# Editing a minibinder against FlgB

The target was the flagellar basal body rod protein FlgB from Chlamydiia.

Target sequence: MLSKLGHKNFTLLSKLLDLHSSRHRVHAQNIANVNTPNYRRREFKFNKALRNAMEGGTAAHYKSMQGWVDRPNNTPIRNNGNNVDIDMEMVSMQENSASYEIYSQLYTKRSQAVRSAIKGGM

Starting binder sequence: DEEMEELLSEVDEDEFVAALSRVLRKVAKEKRAINRLKKNAKKAQRRRLRLFKKFFSRLKKIAAKISKKLSPSASRRLRRILRAVARA

Structure prediction before any mutation:
């Protein structure tokens, strides 16, 4: 049976995985549209939501975190009206994957610790 | 970046060091693989390599900050990994 003390860490890690998965998909969408005329890149943001939730520090605050999609104008518009910078998107996607892997490993370790505690309590 | 530092108070220190060390080694291996391709790299590929190197530098800086907040044993283990990947 899960400890009440472990619940908010589980919720935080689960939510971080969801947010980074959403950000990965947005990068993949931009990359898939690198040559689509007039396409404008999307950016999945969650930094403010995470900061606010960390200040609250409860499982409820973590569970309510939501990201949002933006369409920034901070990259040059190419001749075809497209503003996807393929090199930046590829590297940003790699950065996001590194974070996802860290949180995935922590989530797995937390899950294993809960399972071991249940076994030890039997 | 900032989330990783704040997360330190919410997670097991040894588990965090293990996860971060694994990612540091993986990114260093990717950097070495990219460097081997760079002899044949075109101008656009060189920019991608520079951006990747900046990413790796930021990751190392975050890890160094985290090492200062760890217990002596965990800090020593993470710094060993940082030295091992510094040449990547």
């Amino acid at each position: 049976m899960l400890s009440k003390l472990g619940h908010k860490n589980f919720t935080l890690l689960s939510k971080l995985l969801d947010l980074h998965s959403s950000r990965h998909r947005v990068h993949a969408q931009n990359i898939a549209n690198v040559n689509t005329p007039n396409y404008r890149r999307r950016e999945f943001k969650f930094n403010k939501a995470l900061r606010n939730a960390m200040e609250g520090g409860t499982a409820a605050h973590y569970k309510s975190m939501q990201g949002w999609v933006d369409r920034p104008n901070n990259t040059p518009i190419r001749n075809n009206g497209n503003n996807v910078d393929i090199d930046m998107e590829m590297v940003s996607m790699q950065e996001n994957s590194a974070s996802y892997e860290i949180y995935s490993q922590l989530y797995t370790k937390r899950s294993q610790a809960v399972r071991s505690a249940i076994k030890g309590g039997m | 970046d900032e989330e990783m530092e704040e997360l330190l108070s919410e997670v097991d220190e040894d588990e965090f060091v293990a996860a971060l060390s694994r990612v540091l080694r993986k990114v260093a291996k990717e950097k070495r693989a990219i460097n081997r391709l760079k002899k044949n790299a075109k101008k656009a590929q060189r920019r991608r390599l520079r951006l990747f190197k900046k990413f790796f530098s930021r990751l190392k800086k975050i890890a160094a900050k985290i090492s200062k907040k760890l217990s002596p044993s965990a800090s020593r283990r993470l710094r060993r990994i940082l030295r091992a990947v510094a040449r990547a």

All structures and binding changes described here were computed, and none was measured.

## Helix 3 and the outskirts of helix 2

The first mutant carried R48S. In binder helix 3, Arg48 had formed a salt bridge with FlgB's Asp87 and rested against its Met90. The edit was predicted to be strongly deleterious. No reliable bound arrangement emerged, probably because serine has neither the charge nor the reach of arginine.

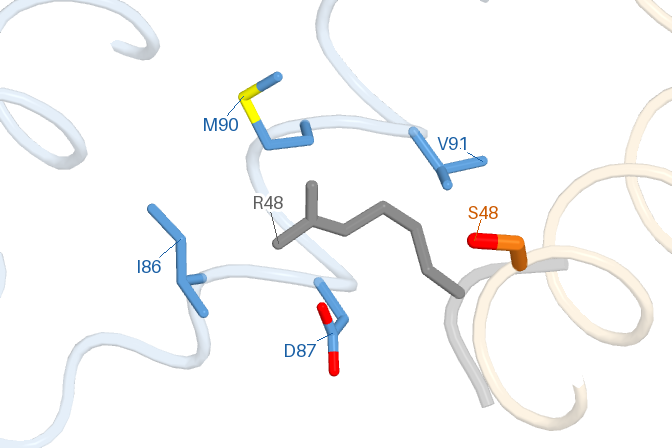
R48S laid onto the earlier pose near target Asp87 and Met90, with the old side chain gray, the new one orange and target residues blue. In every panel, a dashed line is a polar contact in that particular model; the description keeps to bonds found in a majority of the models.

A18D and I34K came together in helix 2, where Ala18 had grazed target Gln105 and Ile34 had no lasting contact. The modelled interaction got stronger, and both edits entered the parent sequence. Asp18 still only grazed Gln105, while Lys34 brushed target Gln94. Such faint contacts did not explain the gain, and this mutant alone could not divide the credit.

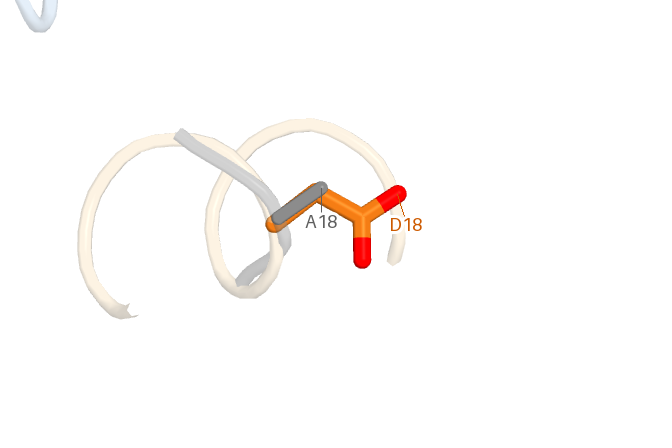
A18D, with no target residue close enough to be drawn.

## The glutamates of helices 1 and 2

E6Q removed the charge from a helix 1 residue that had skimmed target Arg51 and Met54. It was predicted to be neutral and was not kept. Gln6 settled against Met54 and binder Ala19 reached target Leu106, apparently to little effect.

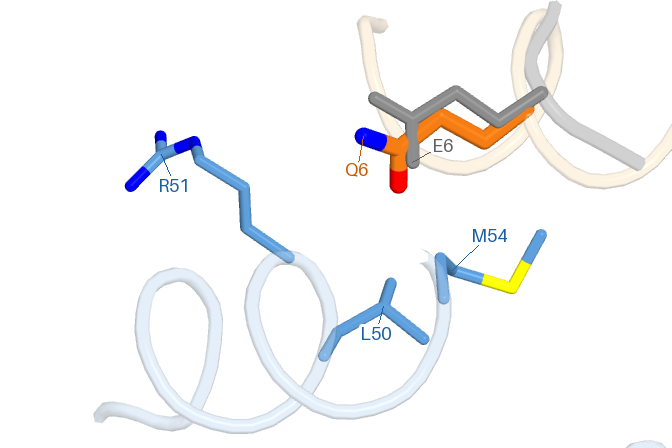
E6Q beside target Leu50, Arg51 and Met54.

The next mutant paired E6Q with E15D, shortening a glutamate that had lain against target Lys109 and formed a salt bridge with Arg110. The pair was predicted to be harmless, and the parent sequence stayed. Asp15 kept the Lys109 contact but lost the bridge, while binder Leu7 shifted from target Leu16 to Leu13. The bridge seemed dispensable, at least with an acidic residue still in place.

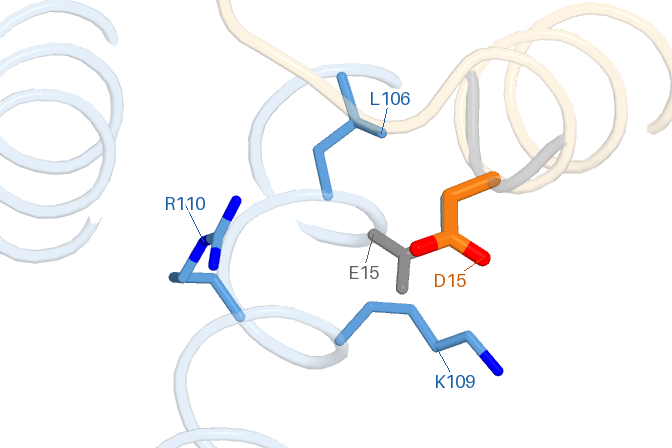
E15D beside target Leu106, Lys109 and Arg110.

## Around target Ile102 and Val91

L20E and R22Y changed two helix 2 residues: Leu20, on the fringe of target Ile102, and Arg22, which had leaned on target Gln105. Together they were predicted to weaken binding greatly. The binder could not be placed with confidence. A charge at a hydrophobic position may have disturbed its fold, or tyrosine may have suited Gln105 poorly.

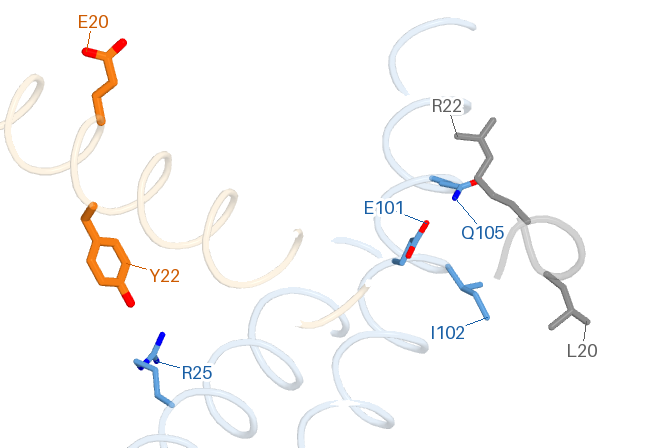
L20E and R22Y laid onto the earlier pose, with target Arg25, Glu101, Ile102 and Gln105.

L20Y altered the same fringe position alongside L51Q, which replaced a leucine nestled among target Asp87, Met88 and Val91. This mutant underperformed badly in silico and gave no dependable complex. Polar glutamine was a plausible misfit for that largely greasy patch, although the bulkier Tyr20 could also have contributed.

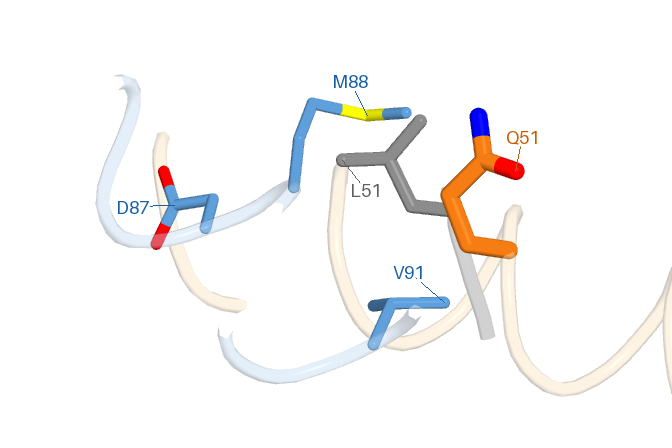
L51Q beside target Asp87, Met88 and Val91.

L20W was combined with R58N, at an arginine that had paired with target Glu95. The modelled interaction got weaker. Trp20 made fuller contact with target Ile102, but Asn58 found no steady partner. Binder Phe16 also lost Ile102, and Arg48 lost target Met90. The missing salt bridge, crowding by tryptophan or both may have been responsible.

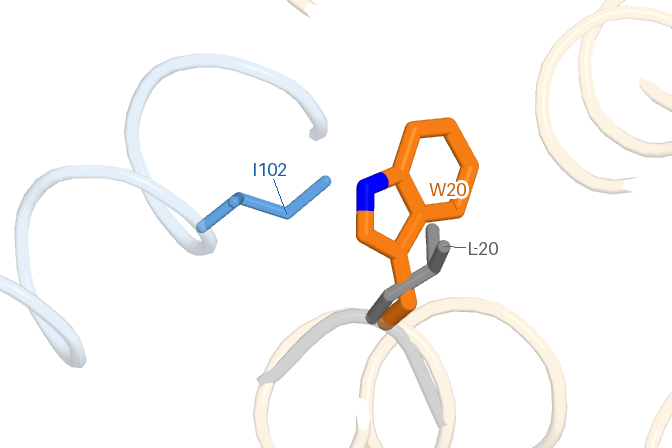
L20W beside target Ile102.

Another mutant joined E3L with V23Y. Glu3 had hydrogen-bonded to target His20 and Tyr103 beside Phe46 and Leu50, while Val23 had fitted against target Ala98, Glu101 and Ile102. The combination was predicted to be very harmful, leaving no trustworthy binding geometry. Tyrosine may have been too large for the valine's space, though its effect was not separated from that of Leu3.

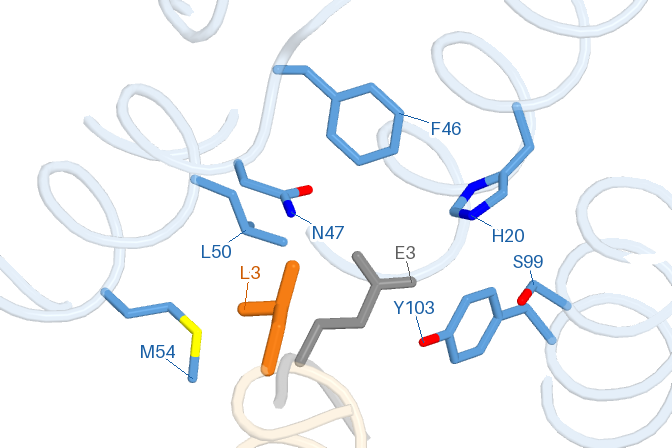
E3L among target residues including His20, Phe46, Leu50 and Tyr103.

L51P and F55L replaced the leucine facing target Asp87, Met88 and Val91 and a phenylalanine lying against target Glu95. Predicted binding weakened sharply. Pro51 retained only Val91, and Leu55 touched target Gln94 and Glu95. Binder Arg47 lost its bridges to target Asp85 and Asp87, although binder Arg50 picked up Asp87. Proline cannot donate a backbone hydrogen bond, so it may have distorted helix 3, but neither edit was tested alone.

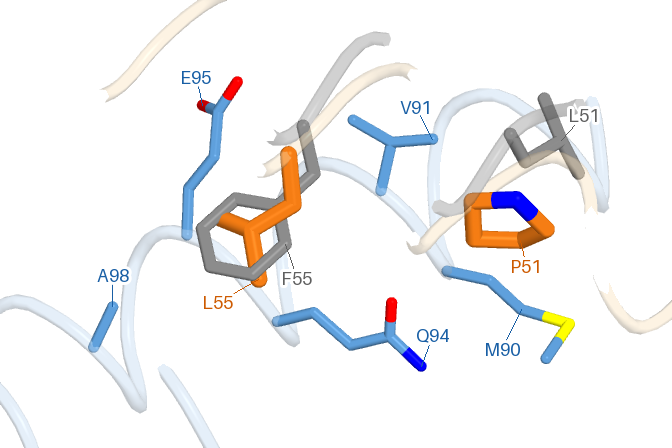
L51P and F55L near target Val91, Gln94 and Glu95, with the old binder laid onto the new pose.

## Helix 2 near target Leu106

E6D and F16Y were both conservative edits. Glu6 had lightly touched target Arg51 and Met54, and Phe16 had covered target Ile102 and Leu106. The modelled interaction hardly changed, and neither edit was retained. Asp6 met Met54 and Tyr16 kept both partners, suggesting there was room for the added hydroxyl.

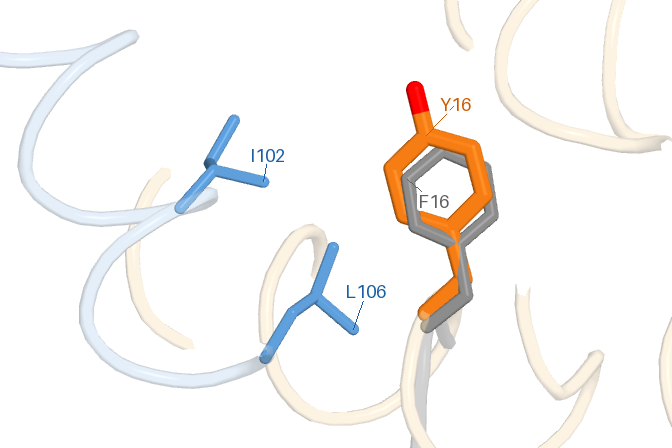
F16Y beside target Ile102 and Leu106.

A19L enlarged an alanine tucked against target Ile102 and Gln105. It was predicted to be highly deleterious, and no convincing complex formed. The helices probably approached too closely here to admit a leucine.

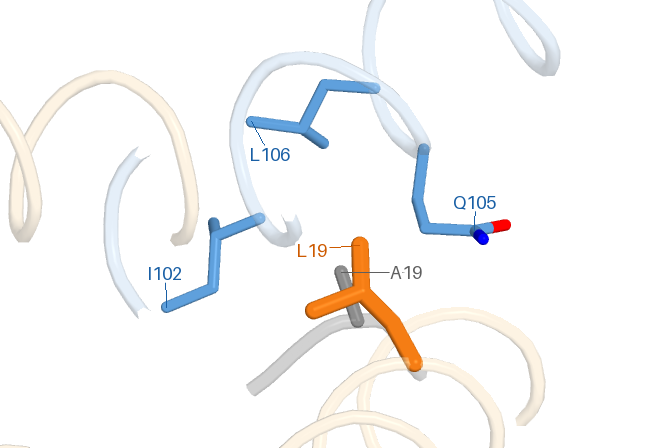
A19L beside target Ile102, Gln105 and Leu106.

E15Y put an aromatic ring where glutamate had engaged target Lys109 and Arg110. The mutant underperformed in silico. Tyr15 touched Lys109 but made no salt bridge. Since Asp15 had lost that bridge without an evident cost, the likelier problem was added bulk or the loss of negative charge near two basic residues.

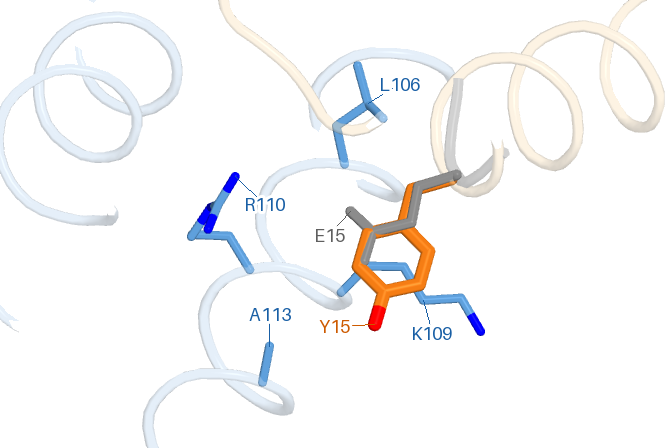
E15Y beside target Leu106, Lys109, Arg110 and Ala113.

## Helix 3 along target Met90 and Gln94

F52Y added a hydroxyl to the ring lying against target Gln94. The edit was predicted to be neutral and was not carried forward. Tyr52 held the same contact, presumably because the flat aromatic face was preserved.

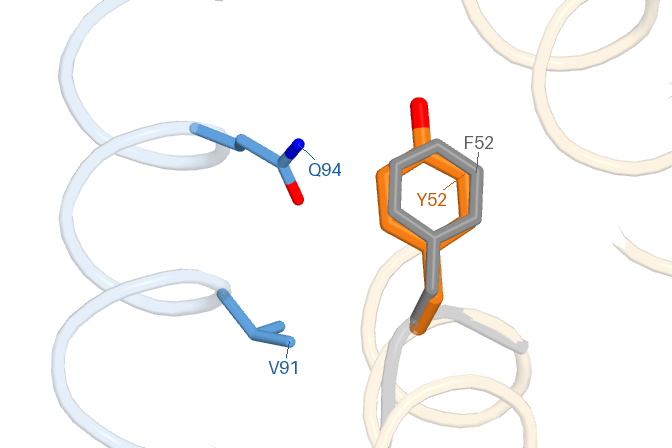
F52Y beside target Val91 and Gln94.

L20M and R48H revisited the leucine near target Ile102 and the arginine at target Asp87 and Met90. They were predicted to weaken binding. Met20 sat more snugly on Ile102, while His48 touched target Met90 and Val91 but no longer paired with Asp87. As with serine, losing that charge pair was a likely cause, though Met20 could not be excluded.

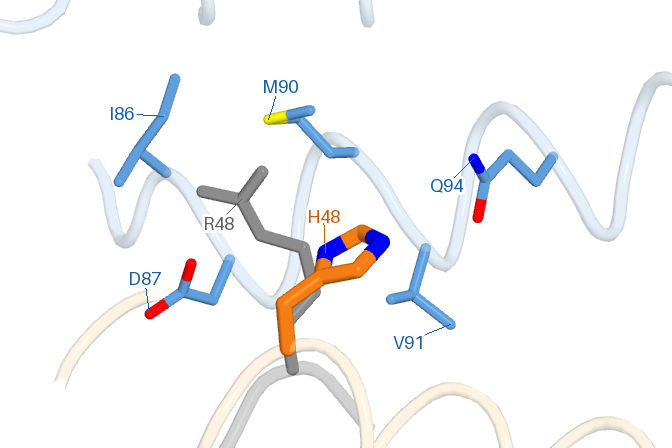
R48H among target residues including Asp87, Met90 and Val91.

F52L exchanged the ring beside target Gln94 for a branched side chain. The modelled interaction got much weaker. Leu52 made only glancing contact with target Val91 and Gln94, suggesting that hydrophobicity could not substitute for the ring's reach and shape.

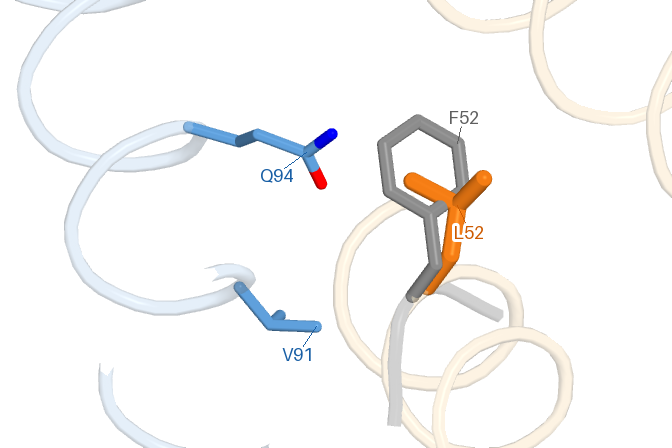
F52L beside target Val91 and Gln94.

## The start of helix 1

E3M and E6V removed two negative charges, from the residue hydrogen-bonded to target His20 and Tyr103 and from the one near target Arg51 and Met54. The pair was predicted to be harmless but was not adopted. Met3 lay against target Leu16, Phe46 and Leu50, and Val6 against Met54, while binder Lys26 lost its bridge to target Glu101. Nonpolar contact may have compensated for the missing polar bonds.

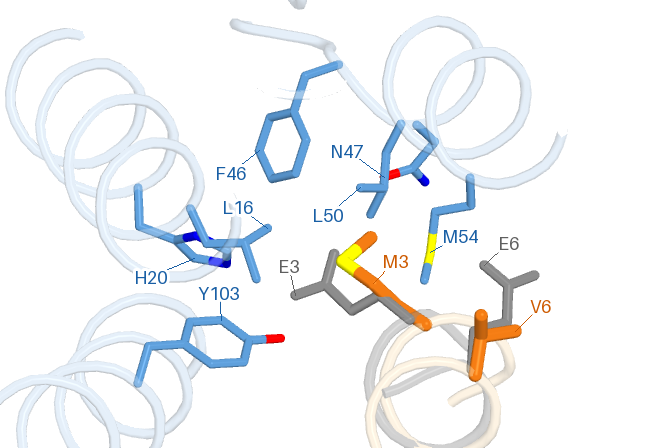
E3M and E6V among target residues including Leu16, His20, Leu50, Met54 and Tyr103.

## Target Gln94 and the binder's periphery

K34I restored the original isoleucine in place of the lysine that had brushed target Gln94, leaving Asp18 intact. The reversal was predicted to be very harmful. Ile34 again had no stable target contact. Lys34 therefore mattered in this background, although its slight contact did not explain so large an effect.

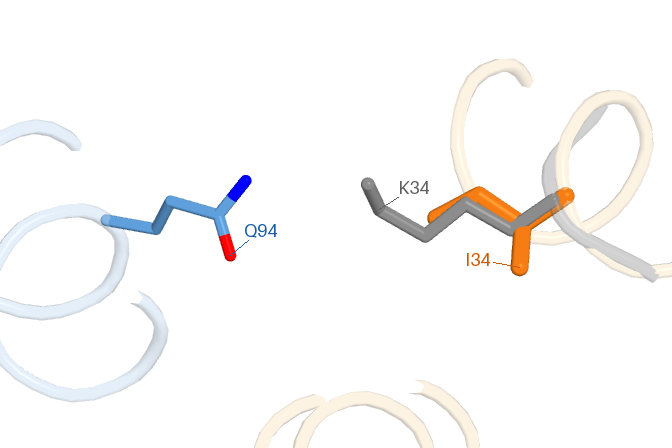
K34I beside target Gln94.

F52D swapped the ring resting on target Gln94 for a short, acidic side chain. It was predicted to weaken binding severely, and the binder's placement became uncertain. Aspartate probably could not supply the broad surface that phenylalanine and tyrosine shared.

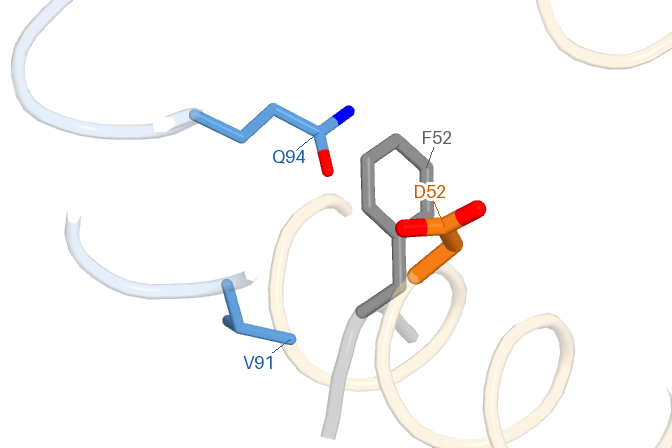
F52D beside target Val91 and Gln94.

Q45G removed a helix 3 side chain that had no persistent contact with FlgB. The edit was predicted to be beneficial and joined the parent sequence. Gly45 made no steady contact either. Binder Ala19 gained target Leu106, but it had also done so in neutral mutants, so the contacts left the improvement unexplained.

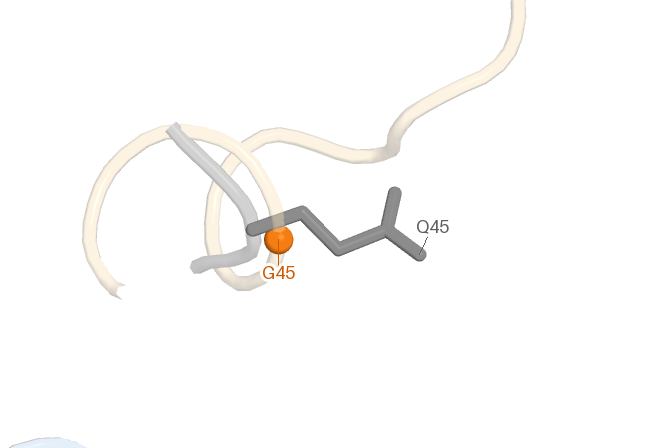
Q45G, with no target residue close enough to be drawn.

## The whole interface

The best design carried A18D, I34K and Q45G, and it far outperformed the starting binder in silico, with a confidently predicted interface.

Final binder sequence: DEEMEELLSEVDEDEFVDALSRVLRKVAKEKRAKNRLKKNAKKAGRRRLRLFKKFFSRLKKIAAKISKKLSPSASRRLRRILRAVARA

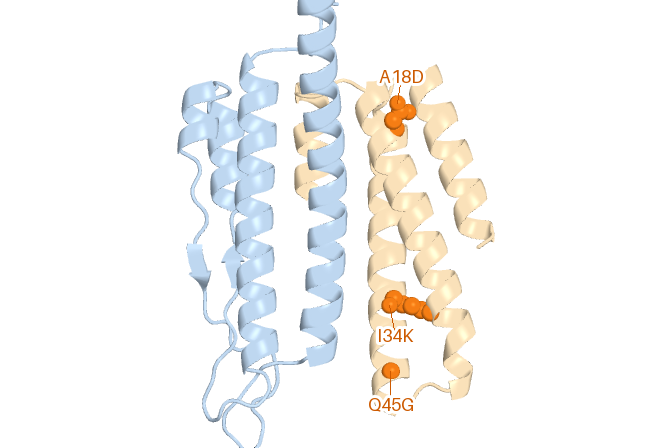
The final complex, with the target pale blue, the binder pale orange and side chains that differ from the start as orange spheres.

The gains arose outside the main contacts, which the predictions favored preserving. On binder helix 3, that meant arginine at 48 facing target Asp87 and an aromatic ring at 52 against target Gln94. Paired edits suggested, less firmly, keeping leucine at 51 and arginine at 58.

On binder helix 2, the predictions favored a small residue at 19, an acidic one at 15, lysine at 34 and, tentatively, a compact one at 23, with either phenylalanine or tyrosine at 16. Positions 3 and 6 in helix 1 accepted some nonpolar replacements, and glycine was preferred to glutamine at 45 in helix 3.

The predictions argued against adding bulk at binder position 19, removing the charge at 48 or the ring at 52, and probably against glutamine or proline at 51. Every mutant that changed Leu20 also fared worse, but each carried a second edit, so that position's own preference remained unresolved.